Client: A lone cysteine sits on a strand of my target, Immunity protein 53 from Bacteria, with isoleucines nearby.

The target sequence: MKNFQWLENWYESHHDGDWEHTYGIRIETIDNPGWKIEIDIAETKFENLEQIFCLIENNENDWHGIEIKNKKYTAVGDIKKLDFLIGKFRNIISTFSKKIIVAFEE

My starting minibinder, 75 residues long: QSEEEIFEKMKEKVEEAAEELGIKDEDERRYLLEQALIGFNIMDFPDPDEQIERAIEFIRENADEIIEEFKKQNQ

Here is the predicted structure of the unmutated complex.
Amino acid sequence: MKNFQWLENWYESHHDGDWEHTYGIRIETIDNPGWKIEIDIAETKFENLEQIFCLIENNENDWHGIEIKNKKYTAVGDIKKLDFLIGKFRNIISTFSKKIIVAFEE
Amino acid sequence: QSEEEIFEKMKEKVEEAAEELGIKDEDERRYLLEQALIGFNIMDFPDPDEQIERAIEFIRENADEIIEEFKKQNQ
């Protein structure tokens, strides 16, 4: 699984002997039914990313929602979305690894 | 489309949206661009131009909430 392996590597690159005792990655089922993924971004270079909750809902079997708040990526989706939600985190991290936000500062 | 091209289009469209919404503050505009770029990655459309349009629509529809959250973070 390509996105899951990416997440493993991302976690490996951010643990430093202290980070993993306070922060982590949580994956659980939810009562909708579906998945919830929480990924701590505190004390990473991405910690200041913020996103109000954004829900994409095509129907009861095709939906996902994502927020970034309190230094945590929180994503939810239907039963088929686990790999997809990891992929969304991967894409966000890739986008902001290039320091695109700094482009507005003079 | 490369990631760089998508970023430049997003920057242009966010600036246009901010102007239309009366949002002039440079820090607020930077926050809007951040929300739009993350929103682009959240959208799930095969055509990148459609993904851009949906991300900008999200910004336009939610601008008041987005700016309110920005101001809370800077108190």
């Amino acid at each position: 699984m390509k996105n899951f392996q990416w997440l493993e590597n991302w976690y490996e690159s951010h643990h430093d002997g202290d980070w993993e005792h306070t922060y982590g990655i949580r994956i659980e089922t939810i009562d909708n039914p579906g998945w919830k993924i929480e990924i701590d971004i505190a004390e990473t270079k991405f910690e200041n990313l913020e996103q109000i909750f954004c829900l994409i809902e095509n129907n009861e079997n095709d939906w996902h929602g994502i927020e970034i708040k309190n230094k945590k990526y929180t994503a939810v989706g239907d039963i088929k979305k686990l790999d997809f939600l990891i992929g969304k985190f991967r894409n966000i991290i890739s986008t902001f690894s290039k320091k695109i936000i700094v482009a507005f500062e003079e | 489309q490369s990631e760089e091209e998508i970023f430049e289009k997003m920057k242009e469209k966010v600036e246009e949206a901010a102007e239309e919404l009366g949002i002039k503050d440079e820090d607020e505009r930077r926050y809007l661009l951040e929300q739009a770029l993350i929103g682009f990655n959240i959208m799930d459309f095969p055509d990148p131009d459609e993904q851009i349009e949906r991300a900008i629509e999200f910004i336009r529809e939610n601008a008041d909430e987005i700016i309110e959250e920005f101001k809370k973070q800077n108190q």

Consultant: That is target C54, beside I52 and I56. The binder's second helix, the following loop and its third helix cover this region. Every structure and outcome here is a computer prediction, with no lab measurement behind it. Each design builds on the best so far, which I call the reference.

Client: I need at least the starting binder's strength. Does M to R at position 43 clear that bar?

Consultant: No, it is predicted to fall far short. This loop methionine rests against target I56, and its backbone hydrogen-bonds to K88. With arginine, the binder cannot be placed reliably. A positive charge plausibly suits neither the greasy isoleucine nor the lysine.

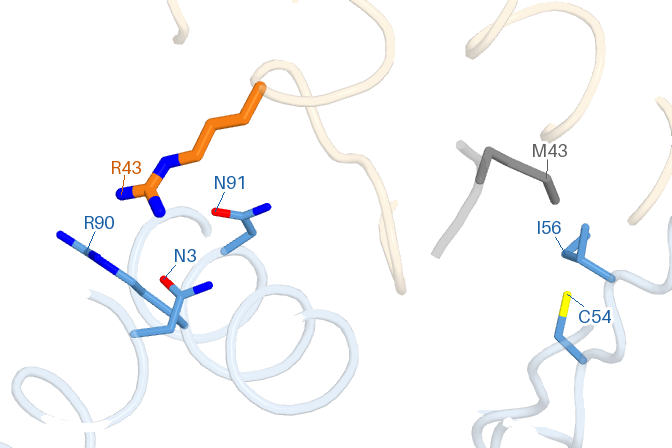
M to R at position 43, overlaid on the earlier pose, with the old side chain gray, the new orange, and target residues including C54 and I56 blue. Here and below, any dashes link polar atoms that lie close in one sampled model; the text goes by what most predictions agree on, which may be fewer bonds.

Client: What do you expect from E to K at position 69?

Consultant: Probably improved binding, so this becomes the reference. In helix 3, glutamate only grazes target I52, while lysine lies against it, perhaps using its longer hydrocarbon stem. The binder also shifts, bringing its F40 onto target C54 and I56, so the benefit may not be local.

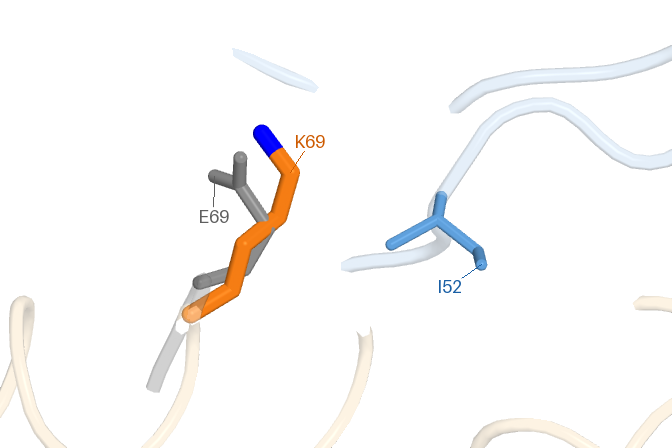
E to K at position 69, beside target I52.

Client: After F to G at position 7, G to Y at 39 and F to M at 45, how well does it bind?

Consultant: Probably less well. Tyrosine reaches target C54, but loop position 45 lets go of H64 and F84, and position 7 loses its faint touch on V102. The binder moves too. Lost aromatic packing could matter, though no single mutation can be blamed.

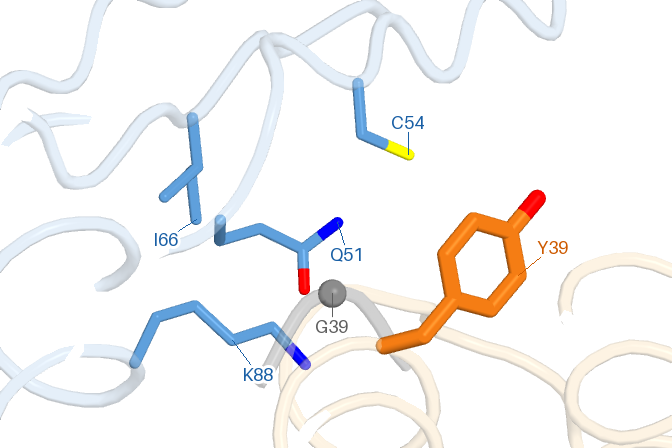
G to Y at position 39, with target Q51, C54, I66 and K88.

Client: Do G to T at position 39, N to L at 41 and I to V at 42 improve affinity?

Consultant: Yes, predicted affinity improves, and all three helix 2 mutations carry forward. As the binder resettles, threonine hydrogen-bonds to target Q51. Leucine trades asparagine's hydrogen bonds with target N91 and T95 for packing across N91, I92 and T95. Valine meets target Q51, C54 and I66, whereas the reference's isoleucine has no stable partner. Each looks chemically sensible, but their contributions cannot be separated.

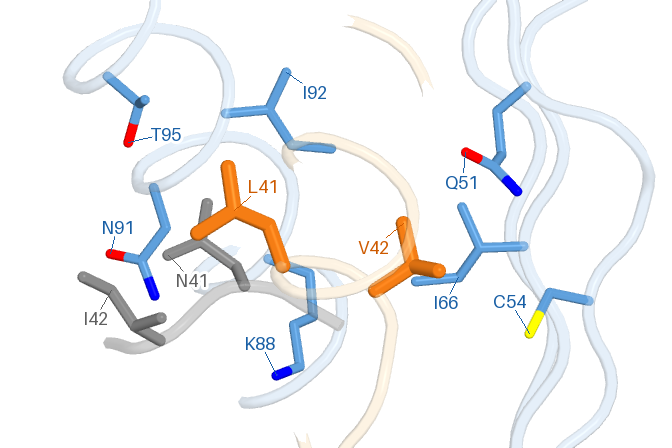
N to L at position 41 and I to V at 42, with target C54, I66, I92 and T95.

Client: Does F to D at position 58 at least match the reference?

Consultant: No, the prediction is far worse. From helix 3, phenylalanine covers target I52 and C54. Aspartate holds neither, and binder M43 and N62 lose packing on that strand too. A short, charged group seems a poor cover for nonpolar surface.

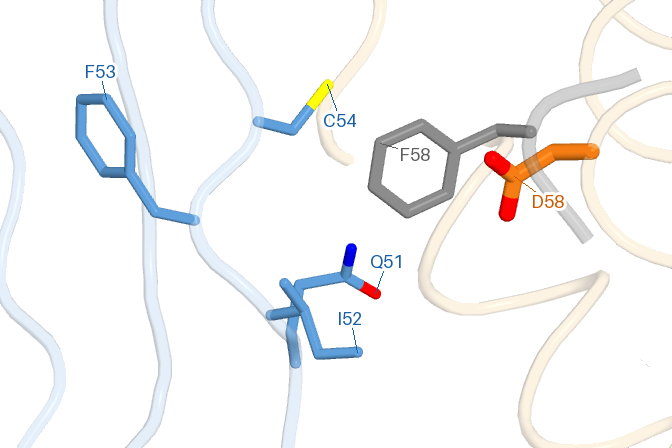
F to D at position 58, near target I52 and C54.

Client: What is the expected outcome of F to Y at position 58?

Consultant: Probably greatly diminished binding. Tyrosine keeps target I52 but loses C54, while binder F45 leaves target I56 and binder N62 leaves I52. Only a hydroxyl is added, suggesting that this spot tolerates little polarity or extra length.

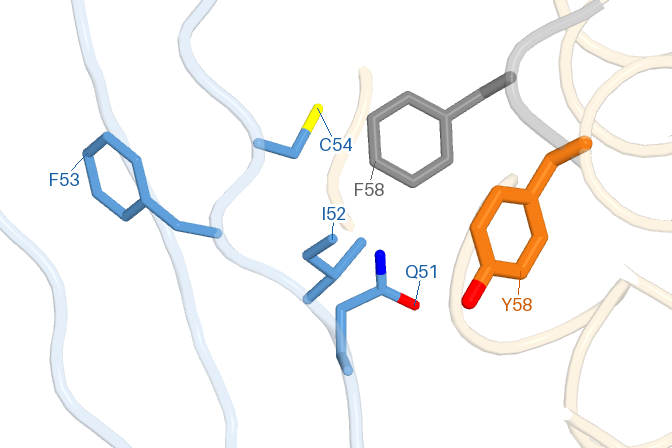
F to Y at position 58, near target I52 and C54.

Client: How does it bind after E to S at position 3, T to W at 39 and L to I at 41?

Consultant: Probably much less well. Serine gives up the salt bridge to target K98. Tryptophan leans on target Q51 and C54 but forfeits threonine's hydrogen bonds, while isoleucine keeps leucine's partners. Binder M43 and F45 come off target I56. The bulky ring may displace that loop, although this design doesn't isolate it.

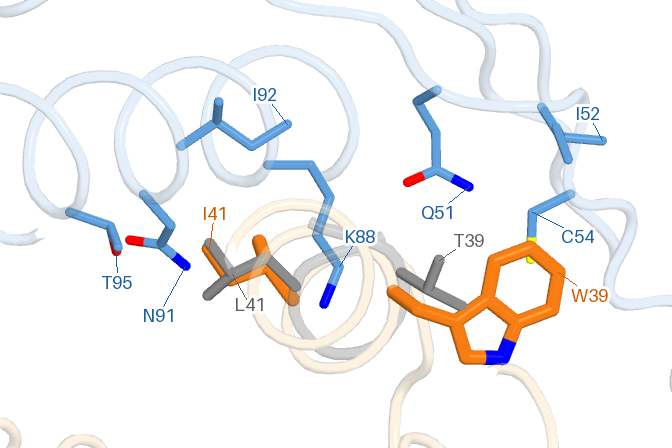
L to I at position 41 and T to W at 39, with target Q51, C54, I92 and T95.

Client: Does I to L at position 38 improve affinity?

Consultant: Yes, computed affinity rises, making this the reference. Isoleucine in helix 2 touches target Q51 and F96; leucine keeps both and adds I68 and I92. Branching farther from the backbone may fit the same volume better into this hydrophobic pocket.

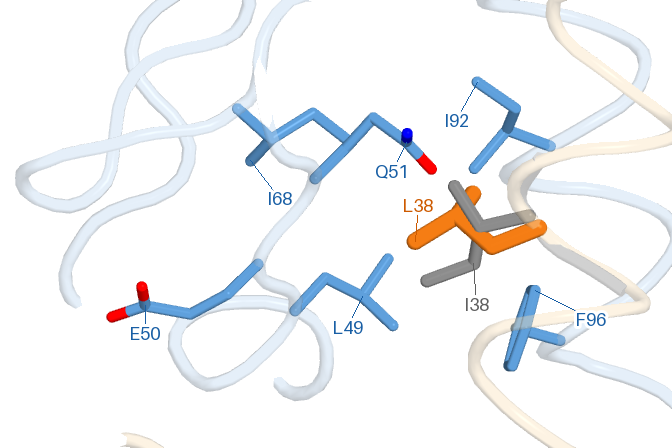
I to L at position 38, among target Q51, I68, I92 and F96.

Client: Is E to K at position 26 at least as good?

Consultant: Yes, it is predicted to match, and a tie leaves the reference unchanged. Neither side chain at this helix 2 position engages the target steadily, which probably explains why reversing the charge matters so little.

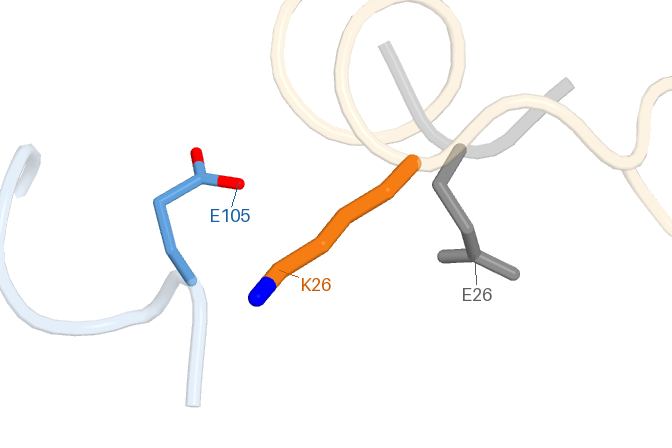
E to K at position 26, with target E105.

Client: What should I expect from Q to M at position 1, K to G at 11 and I to V at 59?

Consultant: Probably unchanged binding. These lie at the binder's tip, in helix 1 and in helix 3, without lasting target contact before or after.

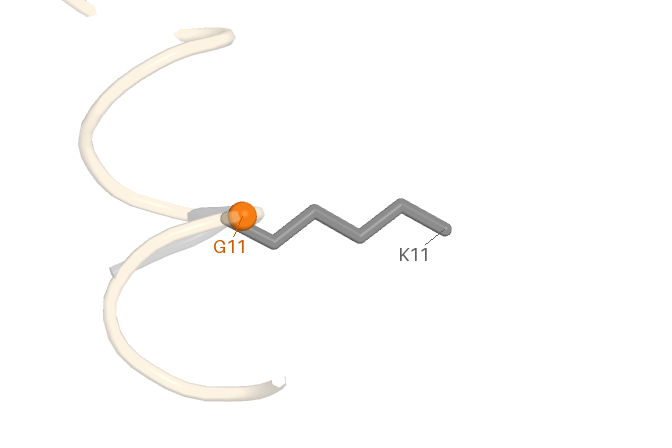
K to G at position 11, with no target residue close enough to draw.

Client: How well does it bind with R to I at position 30, L to I at 37 and L to E at 41?

Consultant: Probably about as well as before. Along helix 2, position 30 switches from target F104 to V102, and position 37 goes from resting on T95 and I101 to skimming T95 and F96. Glutamate loses leucine's packing but hydrogen-bonds to target T95 and keeps the backbone bond to K88. Gains and losses may cancel.

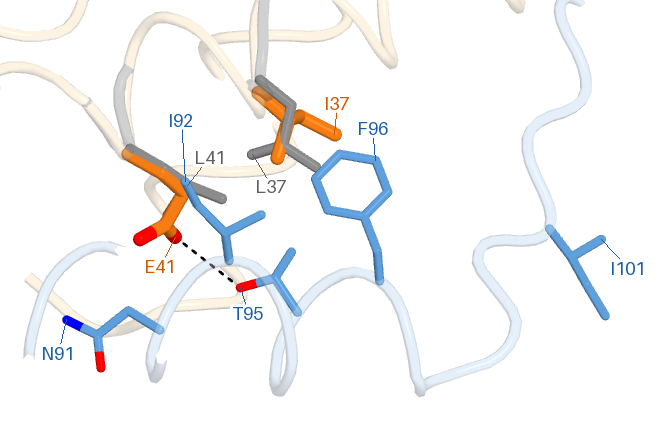
L to E at position 41 and L to I at 37, with target I92, T95, F96 and I101.

Client: Is affinity improved by L to Q at position 37, V to I at 42 and F to M at 45?

Consultant: No, modelled affinity drops. Glutamine retains target T95 but loses I101, isoleucine keeps valine's partners, and methionine loses the ring's hold on target I56. Both designs with methionine at 45 fare worse, which hints that the ring matters, but both carry other mutations.

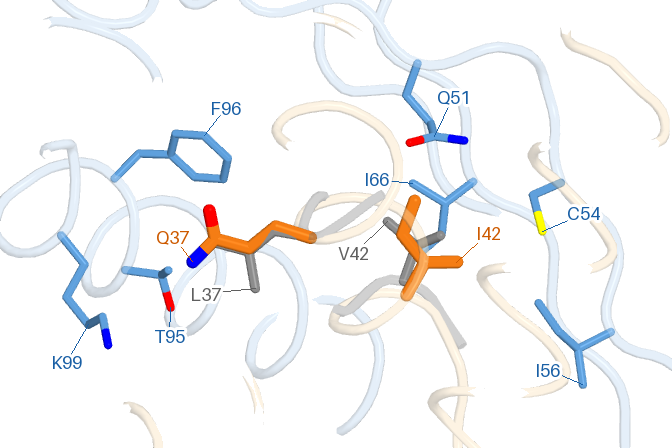
V to I at position 42 and L to Q at 37, with target C54, I66 and T95.

Client: Does L to F at position 33 keep up with the reference?

Consultant: Yes, it comes out level in the prediction. The ring reaches from helix 2 to target F104, which leucine does not, but that contact apparently adds little.

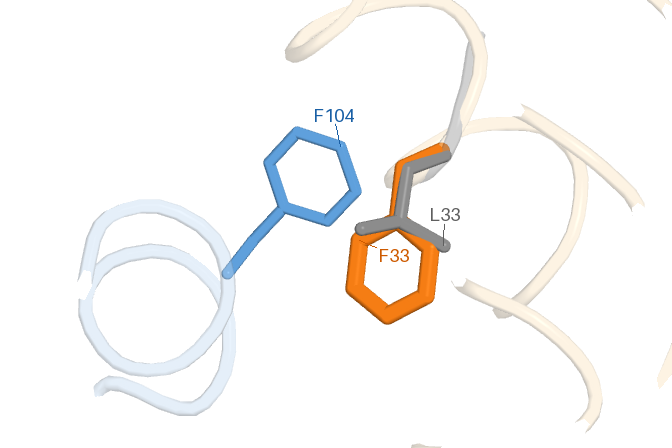
L to F at position 33, beside target F104.

Client: What is expected of K to G at position 11 alone?

Consultant: Probably no change in binding. Neither residue has a steady target partner. Glycine can destabilize a helix, but no penalty shows here.

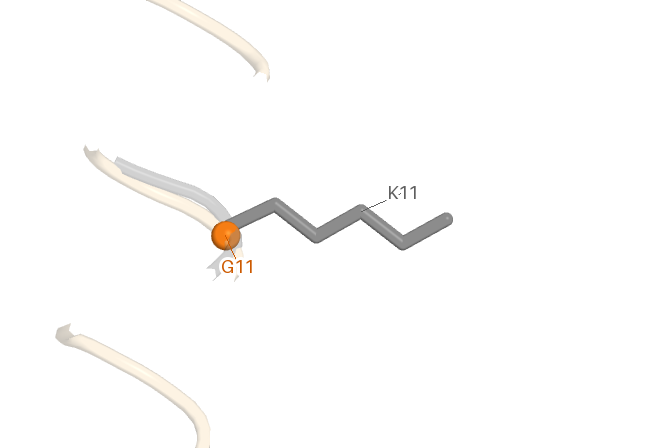
K to G at position 11, with no target residue within drawing range.

Client: After E to K at position 15, how well does it bind?

Consultant: Probably about the same. Unlike glutamate, this helix 1 lysine meets target F104, and binder V14, R29 and L33 join it. Again, extra packing there seems to earn nothing.

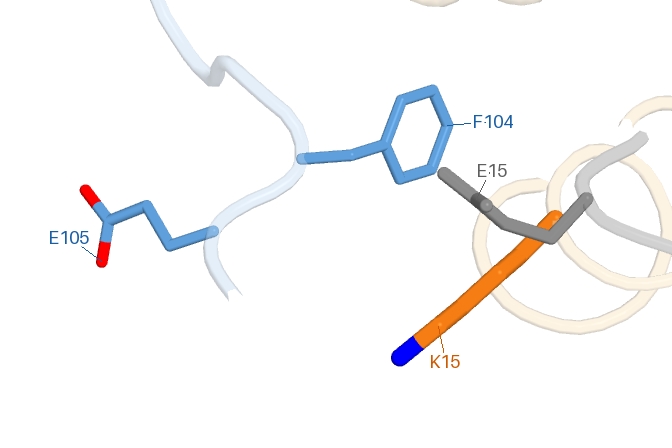
E to K at position 15, near target F104 and E105.

Client: Does L to Y at position 37 raise affinity?

Consultant: No, predicted affinity is steady, so leucine stays. Tyrosine lies against target T95 and I101 just as leucine does, suggesting there is room for a ring but no reward.

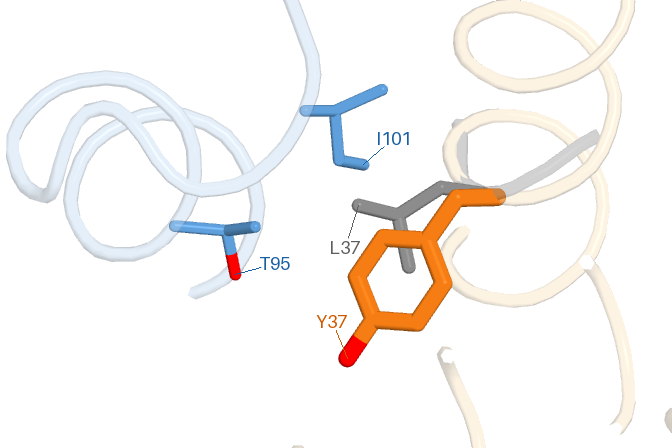
L to Y at position 37, with target T95 and I101.

Client: Which design is best overall?

Consultant: The one combining I to L at position 38, G to T at 39, N to L at 41, I to V at 42 and E to K at 69. It is predicted to bind far better than the start, with a confidently modelled interface.

Its sequence: QSEEEIFEKMKEKVEEAAEELGIKDEDERRYLLEQALLTFLVMDFPDPDEQIERAIEFIRENADEIIEKFKKQNQ

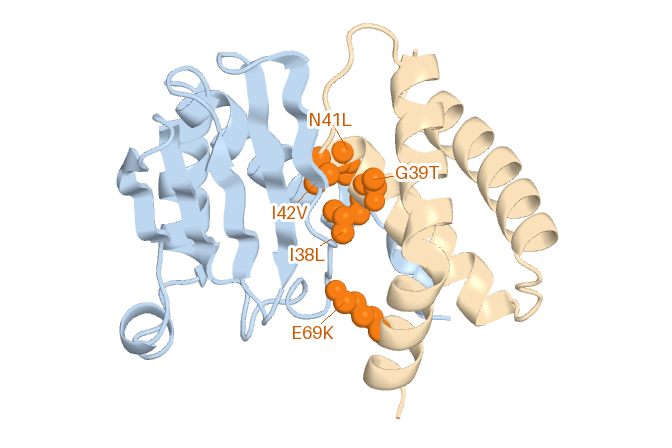
The final complex, with the target pale blue, the binder pale orange and side chains that differ from the start as orange spheres.

Client: What does this target want from a binder?

Consultant: The predictions favor nonpolar cover over target I52, C54 and I56, supplied by binder F58, M43 and probably F45. They also favor leucine at 38, reaching target I68, I92 and F96. Binder T39, L41 and V42 help as a set, combining hydrogen bonds to target Q51 with aliphatic packing, though glutamate at 41 is tolerated in one combination. Lysine is preferred to glutamate at 69, and in the best design it forms a salt bridge with target E50.

They argue against arginine at 43 and aspartate or tyrosine at 58. With less certainty, they discourage large aromatics at 39 and losing the ring at 45. Further contact with target F104 brings no predicted gain.